Scientist: Let's start with the surface the binder covers. What does it look like?

Colleague: The target is a rhodanese-related sulfurtransferase from Rhodobacterales. The covered surface has three parts: an arginine-rich loop running into a helix, a second helix with acidic residues and a threonine, and a third helix that offers valine, methionine and histidine before ending in a loop with another arginine. So it mixes positive charge, negative charge and grease. The binder is a 64-residue minibinder made of three helices.

Scientist: Here are the two chains we begin from, each numbered from its first residue.
Target: MKRLLLALAAAVQVVAPAARAGDVVTLAPAAQDLERGEALVVDIREPSEWRETGVLPNAVLVPFRDADSFLAQVGPRLKPGQPIALICRSGRRSAAAAAAIAGRSEHPVVNVAGGMVRLMHEGYRPAPCPVC
Starting binder: PIMTFFEFLKREEERRRAAGLPAESPEEAFADDSPESIRRGNEYMRMWLEYVREEEKKEREKKQ

Predicted structure:
Amino acid sequence: MKRLLLALAAAVQVVAPAARAGDVVTLAPAAQDLERGEALVVDIREPSEWRETGVLPNAVLVPFRDADSFLAQVGPRLKPGQPIALICRSGRRSAAAAAAIAGRSEHPVVNVAGGMVRLMHEGYRPAPCPVC
Amino acid sequence: PIMTFFEFLKREEERRRAAGLPAESPEEAFADDSPESIRRGNEYMRMWLEYVREEEKKEREKKQ
């Protein structure tokens, strides 16, 4: 006597929102947090800007040309899972660069709102560019 | 006290206006990333850094 009782309604799988690879977060960290934080800080301005204003001393200096060349230059510097923090003069170029690399890398991307101008307004004094 | 960067820019705007020169607000100075705006904005940033250095020198010379 076989009574096949299938009583298991398909379990409703609640798919937790997966952290999407390449998500961009816009943050306004203080200069101290950029210097002491775990993100790889990349200054994407042009070399003449580094010379004229100085830089964050821990920043990787890579002008943004396009996503492929940028990721090729920055990739070897990244630790597994390390966030990439992009900084420019005022935050617009870094927002565009962040959008261009979003989803093309497994690293979280941070756009530094307000750029170097905001840091300086908050009292930060950039260091001389070491390679200029 | 040493001016913040935007306080410095407001003073520079007022000085230029008083001299009959073209004047712009801090917001206007950083409104876009045209090559000219980048050059001008970087000049303001350099000027502020020089101002800070000079003010700190004056304070040291007053130490006695």

Colleague: One caution first: the complexes are models, and every verdict on binding is computed from those models, not measured at the bench. Whether any of these designs really binds is unknown.

Scientist: Then take the starting design as the template. The first candidate is F30E + I38E. What do those residues do?

Colleague: Binder F30, on helix 2, rests against target R89 and V117, and its backbone hydrogen-bonds to R92. Binder I38, on helix 3, sits against target E49 and R93. The candidate comes out far behind in the prediction, so the template stays. The model gives no reliable placement for either glutamate, so there are no new contacts to read. One likely problem is that E38 brings a negative charge up to E49, but the pair doesn't show which substitution matters more.

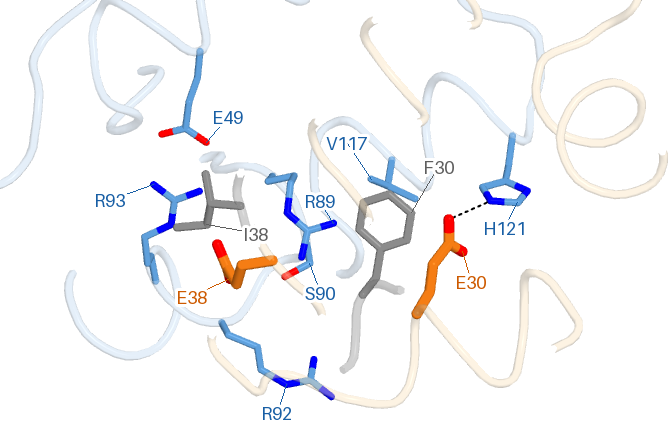
F30E + I38E near target E49, R89, R92 and V117, with the old side chains gray, the new ones orange and the target's residues blue. Here and below, any dashes link polar atoms that lie close in one sampled model; the discussion ignores those that don't recur across predictions.

Scientist: Next is F6I + E43K.

Colleague: Binder F6, on helix 1, lies against target V117 and H121, with a backbone hydrogen bond to H121. Binder E43, on helix 3, only grazes E52. This candidate comes out ahead in the prediction and becomes the template. I6 keeps its contact with H121 but loses V117 and the backbone bond. K43 still only grazes E52, though its charge is now opposite to that residue's. Nearby, F5 shifts from V117 to M120, L49 leaves M120, and the backbone of A29 gains a hydrogen bond to R89. The charge swap may help, but the two changes can't be separated.

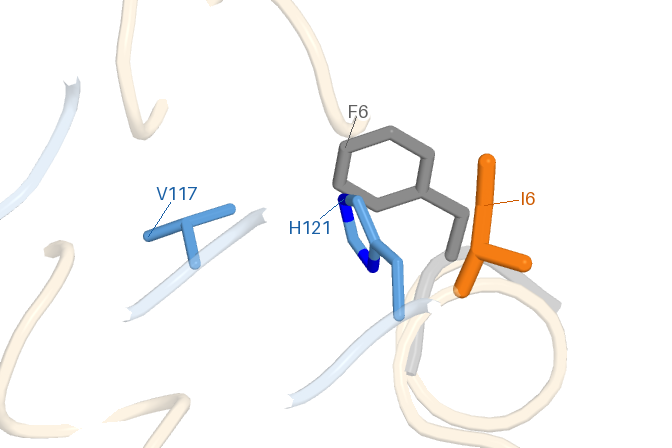
F6I in close-up, with target V117 and H121.

Scientist: On that new template, what about F30W + D32E?

Colleague: F30 still touches V117 and bonds to R92 through its backbone. D32, in the loop after helix 2, uses its backbone to hydrogen-bond to R89 and R92. Predicted affinity falls steeply, and the template is kept. Neither new side chain gets a trustworthy position in the model. Tryptophan is larger than phenylalanine and may not fit, while D32E keeps the charge and adds length. The contacts can't divide the blame.

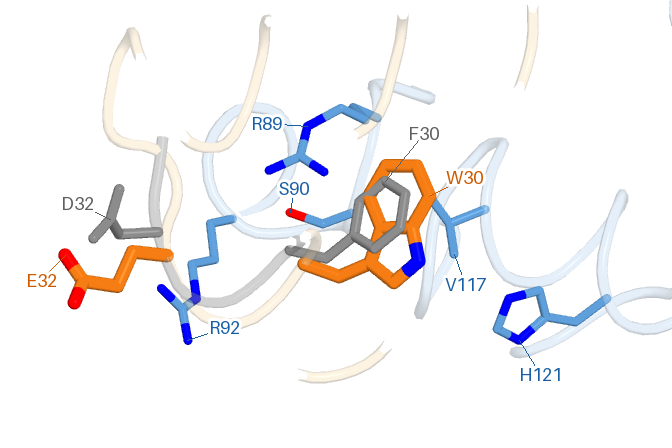
F30W + D32E near target R89, R92, V117 and H121.

Scientist: Now A31G + N42Q.

Colleague: A31, in the same loop, has only a marginal contact with R92. N42, on helix 3, hydrogen-bonds to target E49 and rests against E49, E52 and T53. The modelled interaction gets much weaker, so the template doesn't change. The model can't place the altered residues with confidence. Glutamine has the same amide group as asparagine on a longer chain, so length could be the trouble at position 42, but the added glycine is just as open to suspicion.

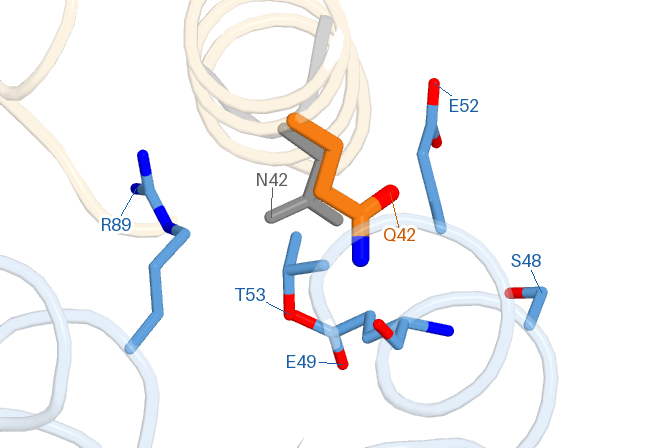
N42Q laid onto the earlier design's pose, near target E49, E52 and T53.

Scientist: And A31L + E56D?

Colleague: A31 has that same marginal contact with R92. E56, far along helix 3, forms a salt bridge with target R125. Here the prediction hardly moves: the candidate scores level with the template, which stays in place. L31 still just brushes R92, and D56 keeps the salt bridge to R125. Aspartate carries the same negative charge on a shorter side chain, which probably explains why little changes there.

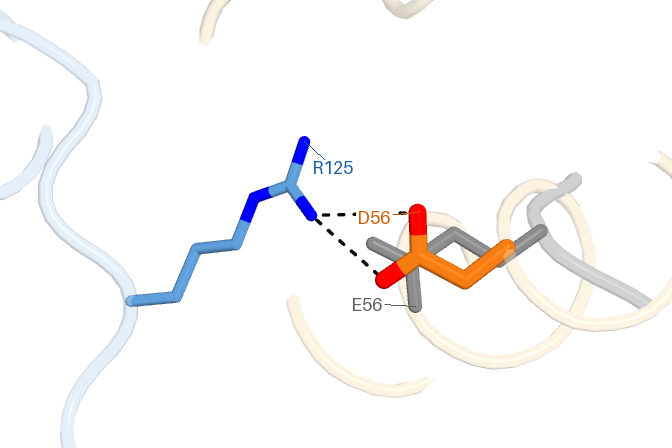
E56D in close-up, with target R125.

Scientist: Then a single substitution, G41S.

Colleague: G41, on helix 3, has only a slight contact with target R89. The substitution is computed to be strongly unfavorable, and the template holds. Yet S41 gains contacts: it hydrogen-bonds to R89 and lies against it. What disappears is the backbone hydrogen bond from D32 to R92. Perhaps even a small side chain is too bulky at this spot, but the contacts alone don't account for so large a drop.

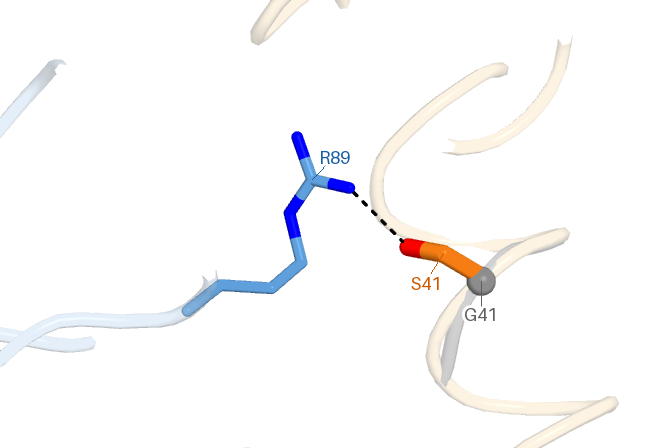
G41S in close-up, with target R89.

Scientist: How does W48L do?

Colleague: W48, on helix 3, covers target M120 and R125. With leucine there, the candidate lands far behind the template, which remains as it was. The model doesn't settle on a dependable pose for L48. Leucine is still hydrophobic, but it is smaller and has no aromatic ring, so it likely covers less of the methionine and the arginine.

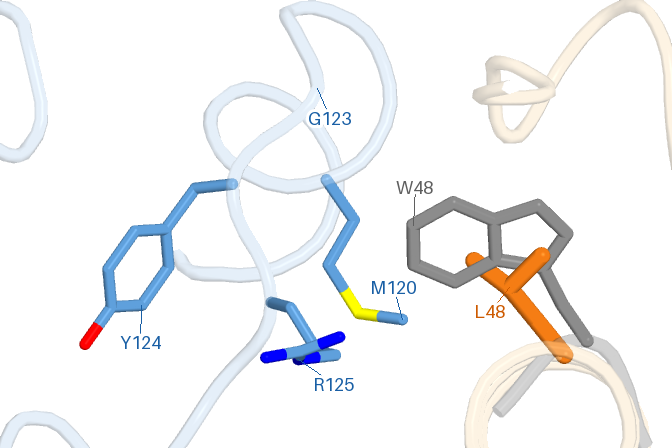
W48L near target M120, G123, Y124 and R125.

Scientist: Back to position 42, this time with N42I alone.

Colleague: N42 has its hydrogen bond to E49 and its contacts with E49, E52 and T53. The modelled interaction gets stronger, and this candidate is the new template. Since nothing else is changed, the credit belongs to N42I. I42 gives up E49 altogether but stays against E52 and T53. Elsewhere, T4 now touches G123, and the backbones of F5 and I6 hydrogen-bond to M120 and H121. D33 loses its packing against R92, and M45 its contact with M116. A plausible reading is that a greasy side chain suits this spot better than an amide.

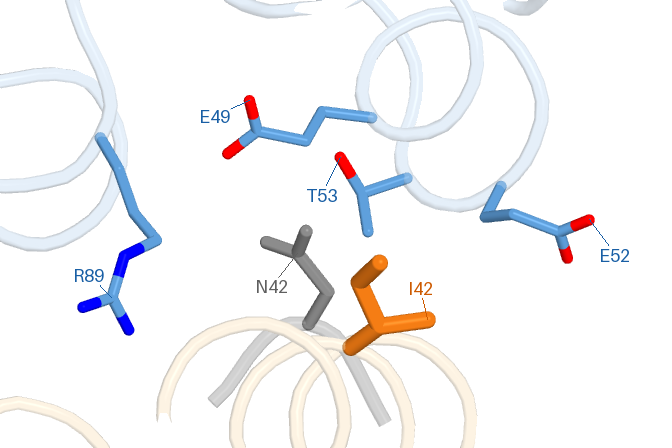
N42I near target E49, E52, T53 and R89.

Scientist: With I42 in the template, try F5E + D33S.

Colleague: F5, on helix 1, shares a backbone-to-backbone hydrogen bond with target M120 and rests on M120 and H121. D33, in the loop before helix 3, makes salt bridges with R89, R92 and R93. Predicted affinity drops a long way, so the template is retained. No pose for the new residues can be relied on. The pair puts a charge where an aromatic ring met methionine, and removes a charge that faced three arginines. Either could hurt, and the candidate doesn't tell them apart.

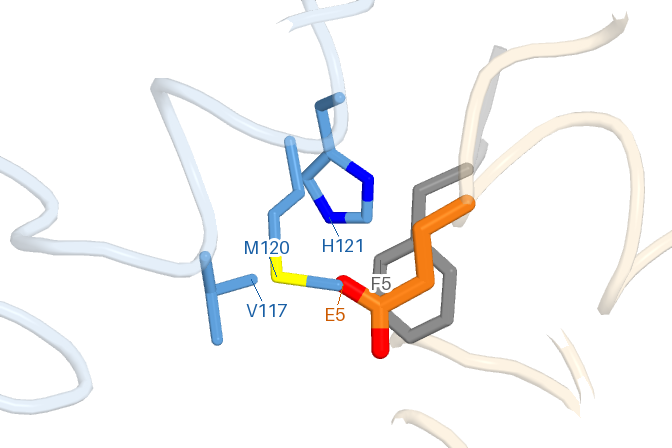
F5E laid onto the earlier design's pose, near target V117, M120 and H121.

Scientist: And L49Q by itself?

Colleague: L49, on helix 3, sits against target T53. The glutamine version is predicted to bind far more weakly, and the template survives. Q49 has no well-defined place in the model. With only one change, the loss traces to this position, probably because a polar amide replaces a hydrophobic side chain.

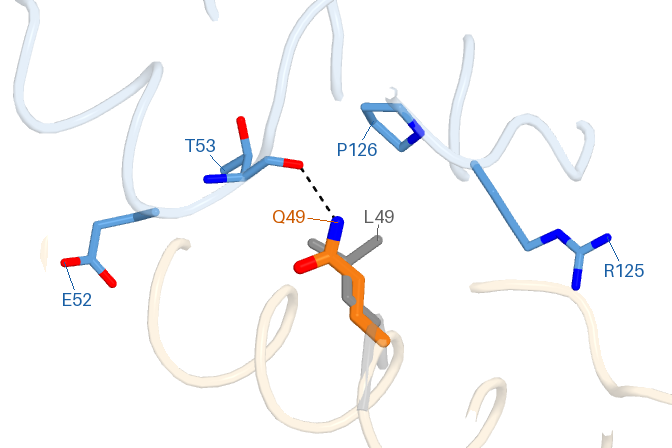
L49Q near target E52, T53, R125 and P126.

Scientist: What about two glycines, A31G + S37G?

Colleague: A31 grazes R92, and S37, at the start of helix 3, grazes R89. This candidate is computed to be much worse, leaving the template alone. The glycines can't be placed with confidence either. The side chains they replace did little at the interface, so lost contacts are a poor explanation. Glycine makes a backbone more flexible, and that may loosen this stretch.

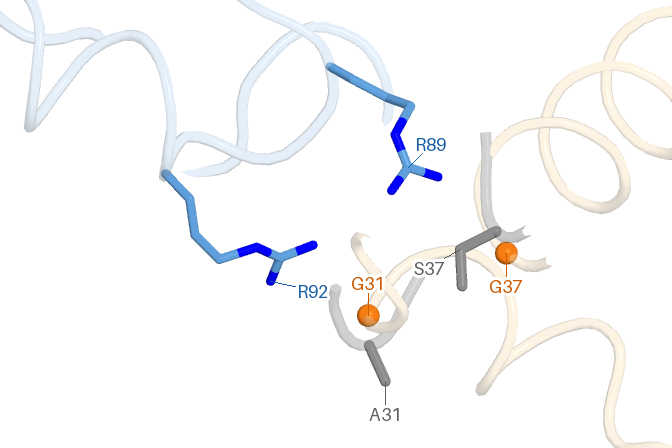
A31G + S37G laid onto the earlier design's pose, near target R89 and R92.

Scientist: Now F5L + V52I.

Colleague: F5 has its backbone bond to M120 and its contacts with M120 and H121. V52, on helix 3, touches target R125. The prediction puts the pair well behind the template, which is unchanged. Neither new side chain is modelled reliably. Both stay hydrophobic, so grease alone doesn't seem to be enough. The missing aromatic ring at position 5 is a reasonable suspect, though V52I isn't cleared.

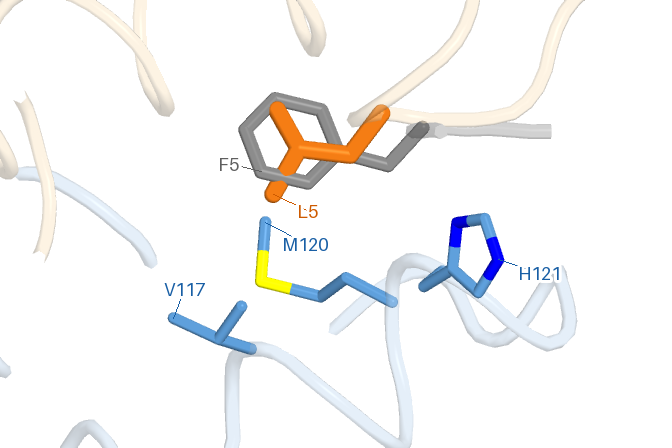
F5L near target V117, M120 and H121.

Scientist: I6L + A29L?

Colleague: I6 rests on H121 and hydrogen-bonds to it through its backbone. A29, on helix 2, has a backbone hydrogen bond to R89. This pair is computed to be favorable, and it takes over as the template. L6 keeps both of its links to H121. L29 loses the bond and just grazes R89. Around them, F30 regains contact with R89 and I42 with E49, while D33 drops its salt bridge to R93. The contacts at the two substituted positions don't improve, so the reason for the gain stays open, as does each one's share.

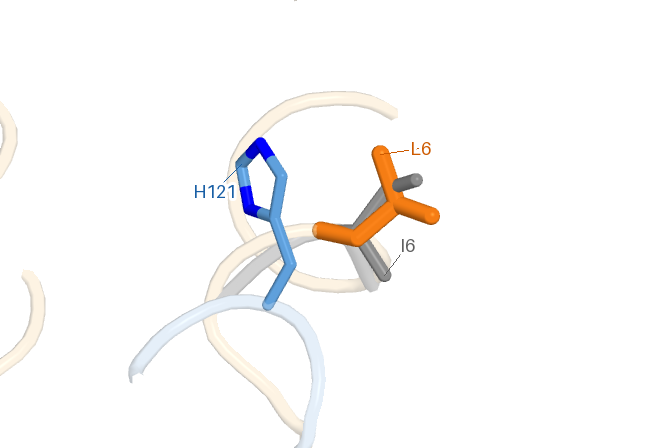
I6L in close-up, with target H121.

Scientist: On this template, F5K + A31N.

Colleague: F5 is still bonded to M120 and resting on M120 and H121, and A31 still has its faint contact with R92. The candidate falls far short of the template, which is kept. The model finds no convincing position for K5 or N31. Lysine swaps an aromatic ring for a charged, flexible chain beside methionine, and that is the likelier cause, though the pair can't prove it.

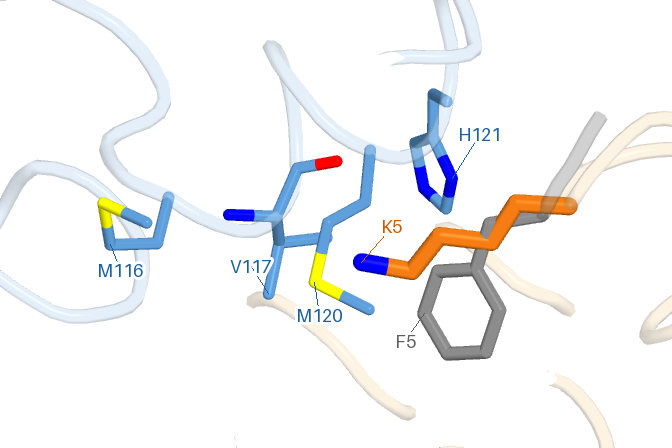
F5K laid onto the earlier design's pose, near target M116, V117, M120 and H121.

Scientist: Now F30W without any partner.

Colleague: F30 touches R89 and V117, with its backbone bonded to R92. Alone, the substitution still makes predicted affinity fall sharply, and the template stands. This time the pose is readable, and W30 keeps every one of those contacts. The losses are elsewhere: the side chain of T4 no longer hydrogen-bonds to the backbone of H121, and the backbone of D32 lets go of R92. The extra bulk of tryptophan may disturb its surroundings.

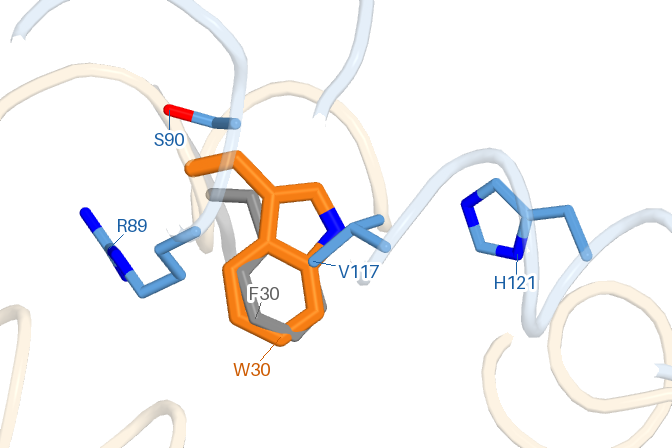
F30W near target R89, S90, V117 and H121.

Scientist: And L6Y + I42L?

Colleague: L6 has its backbone bond and side-chain contact with H121, and I42 lies against E49, E52 and T53. The modelled interaction becomes much weaker, so the template is left as it was. Y6 keeps both links to H121. L42 keeps E49 and E52 but loses T53, while W48 picks up G123. Leucine is as greasy as isoleucine, so its shape may matter at 42, or the polar, bulkier tyrosine may be at fault at 6.

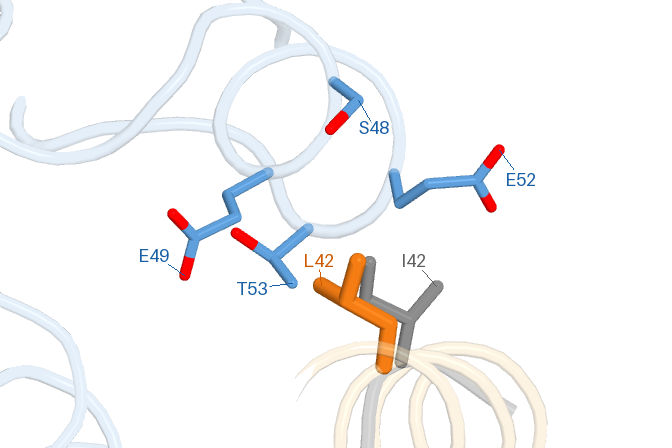
I42L near target S48, E49, E52 and T53.

Scientist: So which design ends up best?

Colleague: The template that came from I6L + A29L. Against the starting binder it carries F6L, A29L, N42I and E43K, and it is predicted to bind far better than that start.
Final binder: PIMTFLEFLKREEERRRAAGLPAESPEELFADDSPESIRRGIKYMRMWLEYVREEEKKEREKKQ

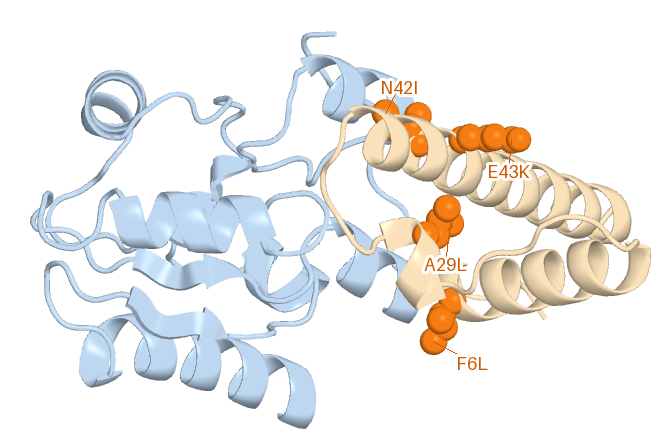
The whole final complex, with the target pale blue, the binder pale orange, and the side chains that differ from the start as orange spheres.

Scientist: What does this target want from a binder, then?

Colleague: The predictions favor a hydrophobic core with charges around it. The firmest lessons come from single substitutions. Position 30 wants phenylalanine against R89 and V117, and not tryptophan. Position 48 wants tryptophan over M120 and R125, and position 49 wants leucine by T53 rather than a polar amide. Position 42 does better with isoleucine than asparagine against E52 and T53. Position 41 should stay glycine.

Scientist: And where edits came together?

Colleague: There the advice is softer. Position 5 looks best as phenylalanine on M120 and H121, since glutamate, leucine and lysine all sit in losing pairs. Position 6 seems to prefer an aliphatic side chain beside H121: isoleucine and leucine arrive in winning pairs, tyrosine in a losing one. Leucine at 42 and glutamate at 38 are also doubtful. Glycine in the loop around 31 looks risky, while leucine there appears harmless.

Scientist: And the charges?

Colleague: Match them to the target. Keep an acid at 33 for R89 and R92, though its loss was only tried alongside F5E. Keep one at 56 for R125, where aspartate seems to serve as well as glutamate. R46 pairs with E52 in the final model, but no candidate tests it. Above all, the predictions advise against putting polar or charged side chains into the greasy contacts, and against assuming that a new contact means a better binder: G41S gains a hydrogen bond and still falls far behind.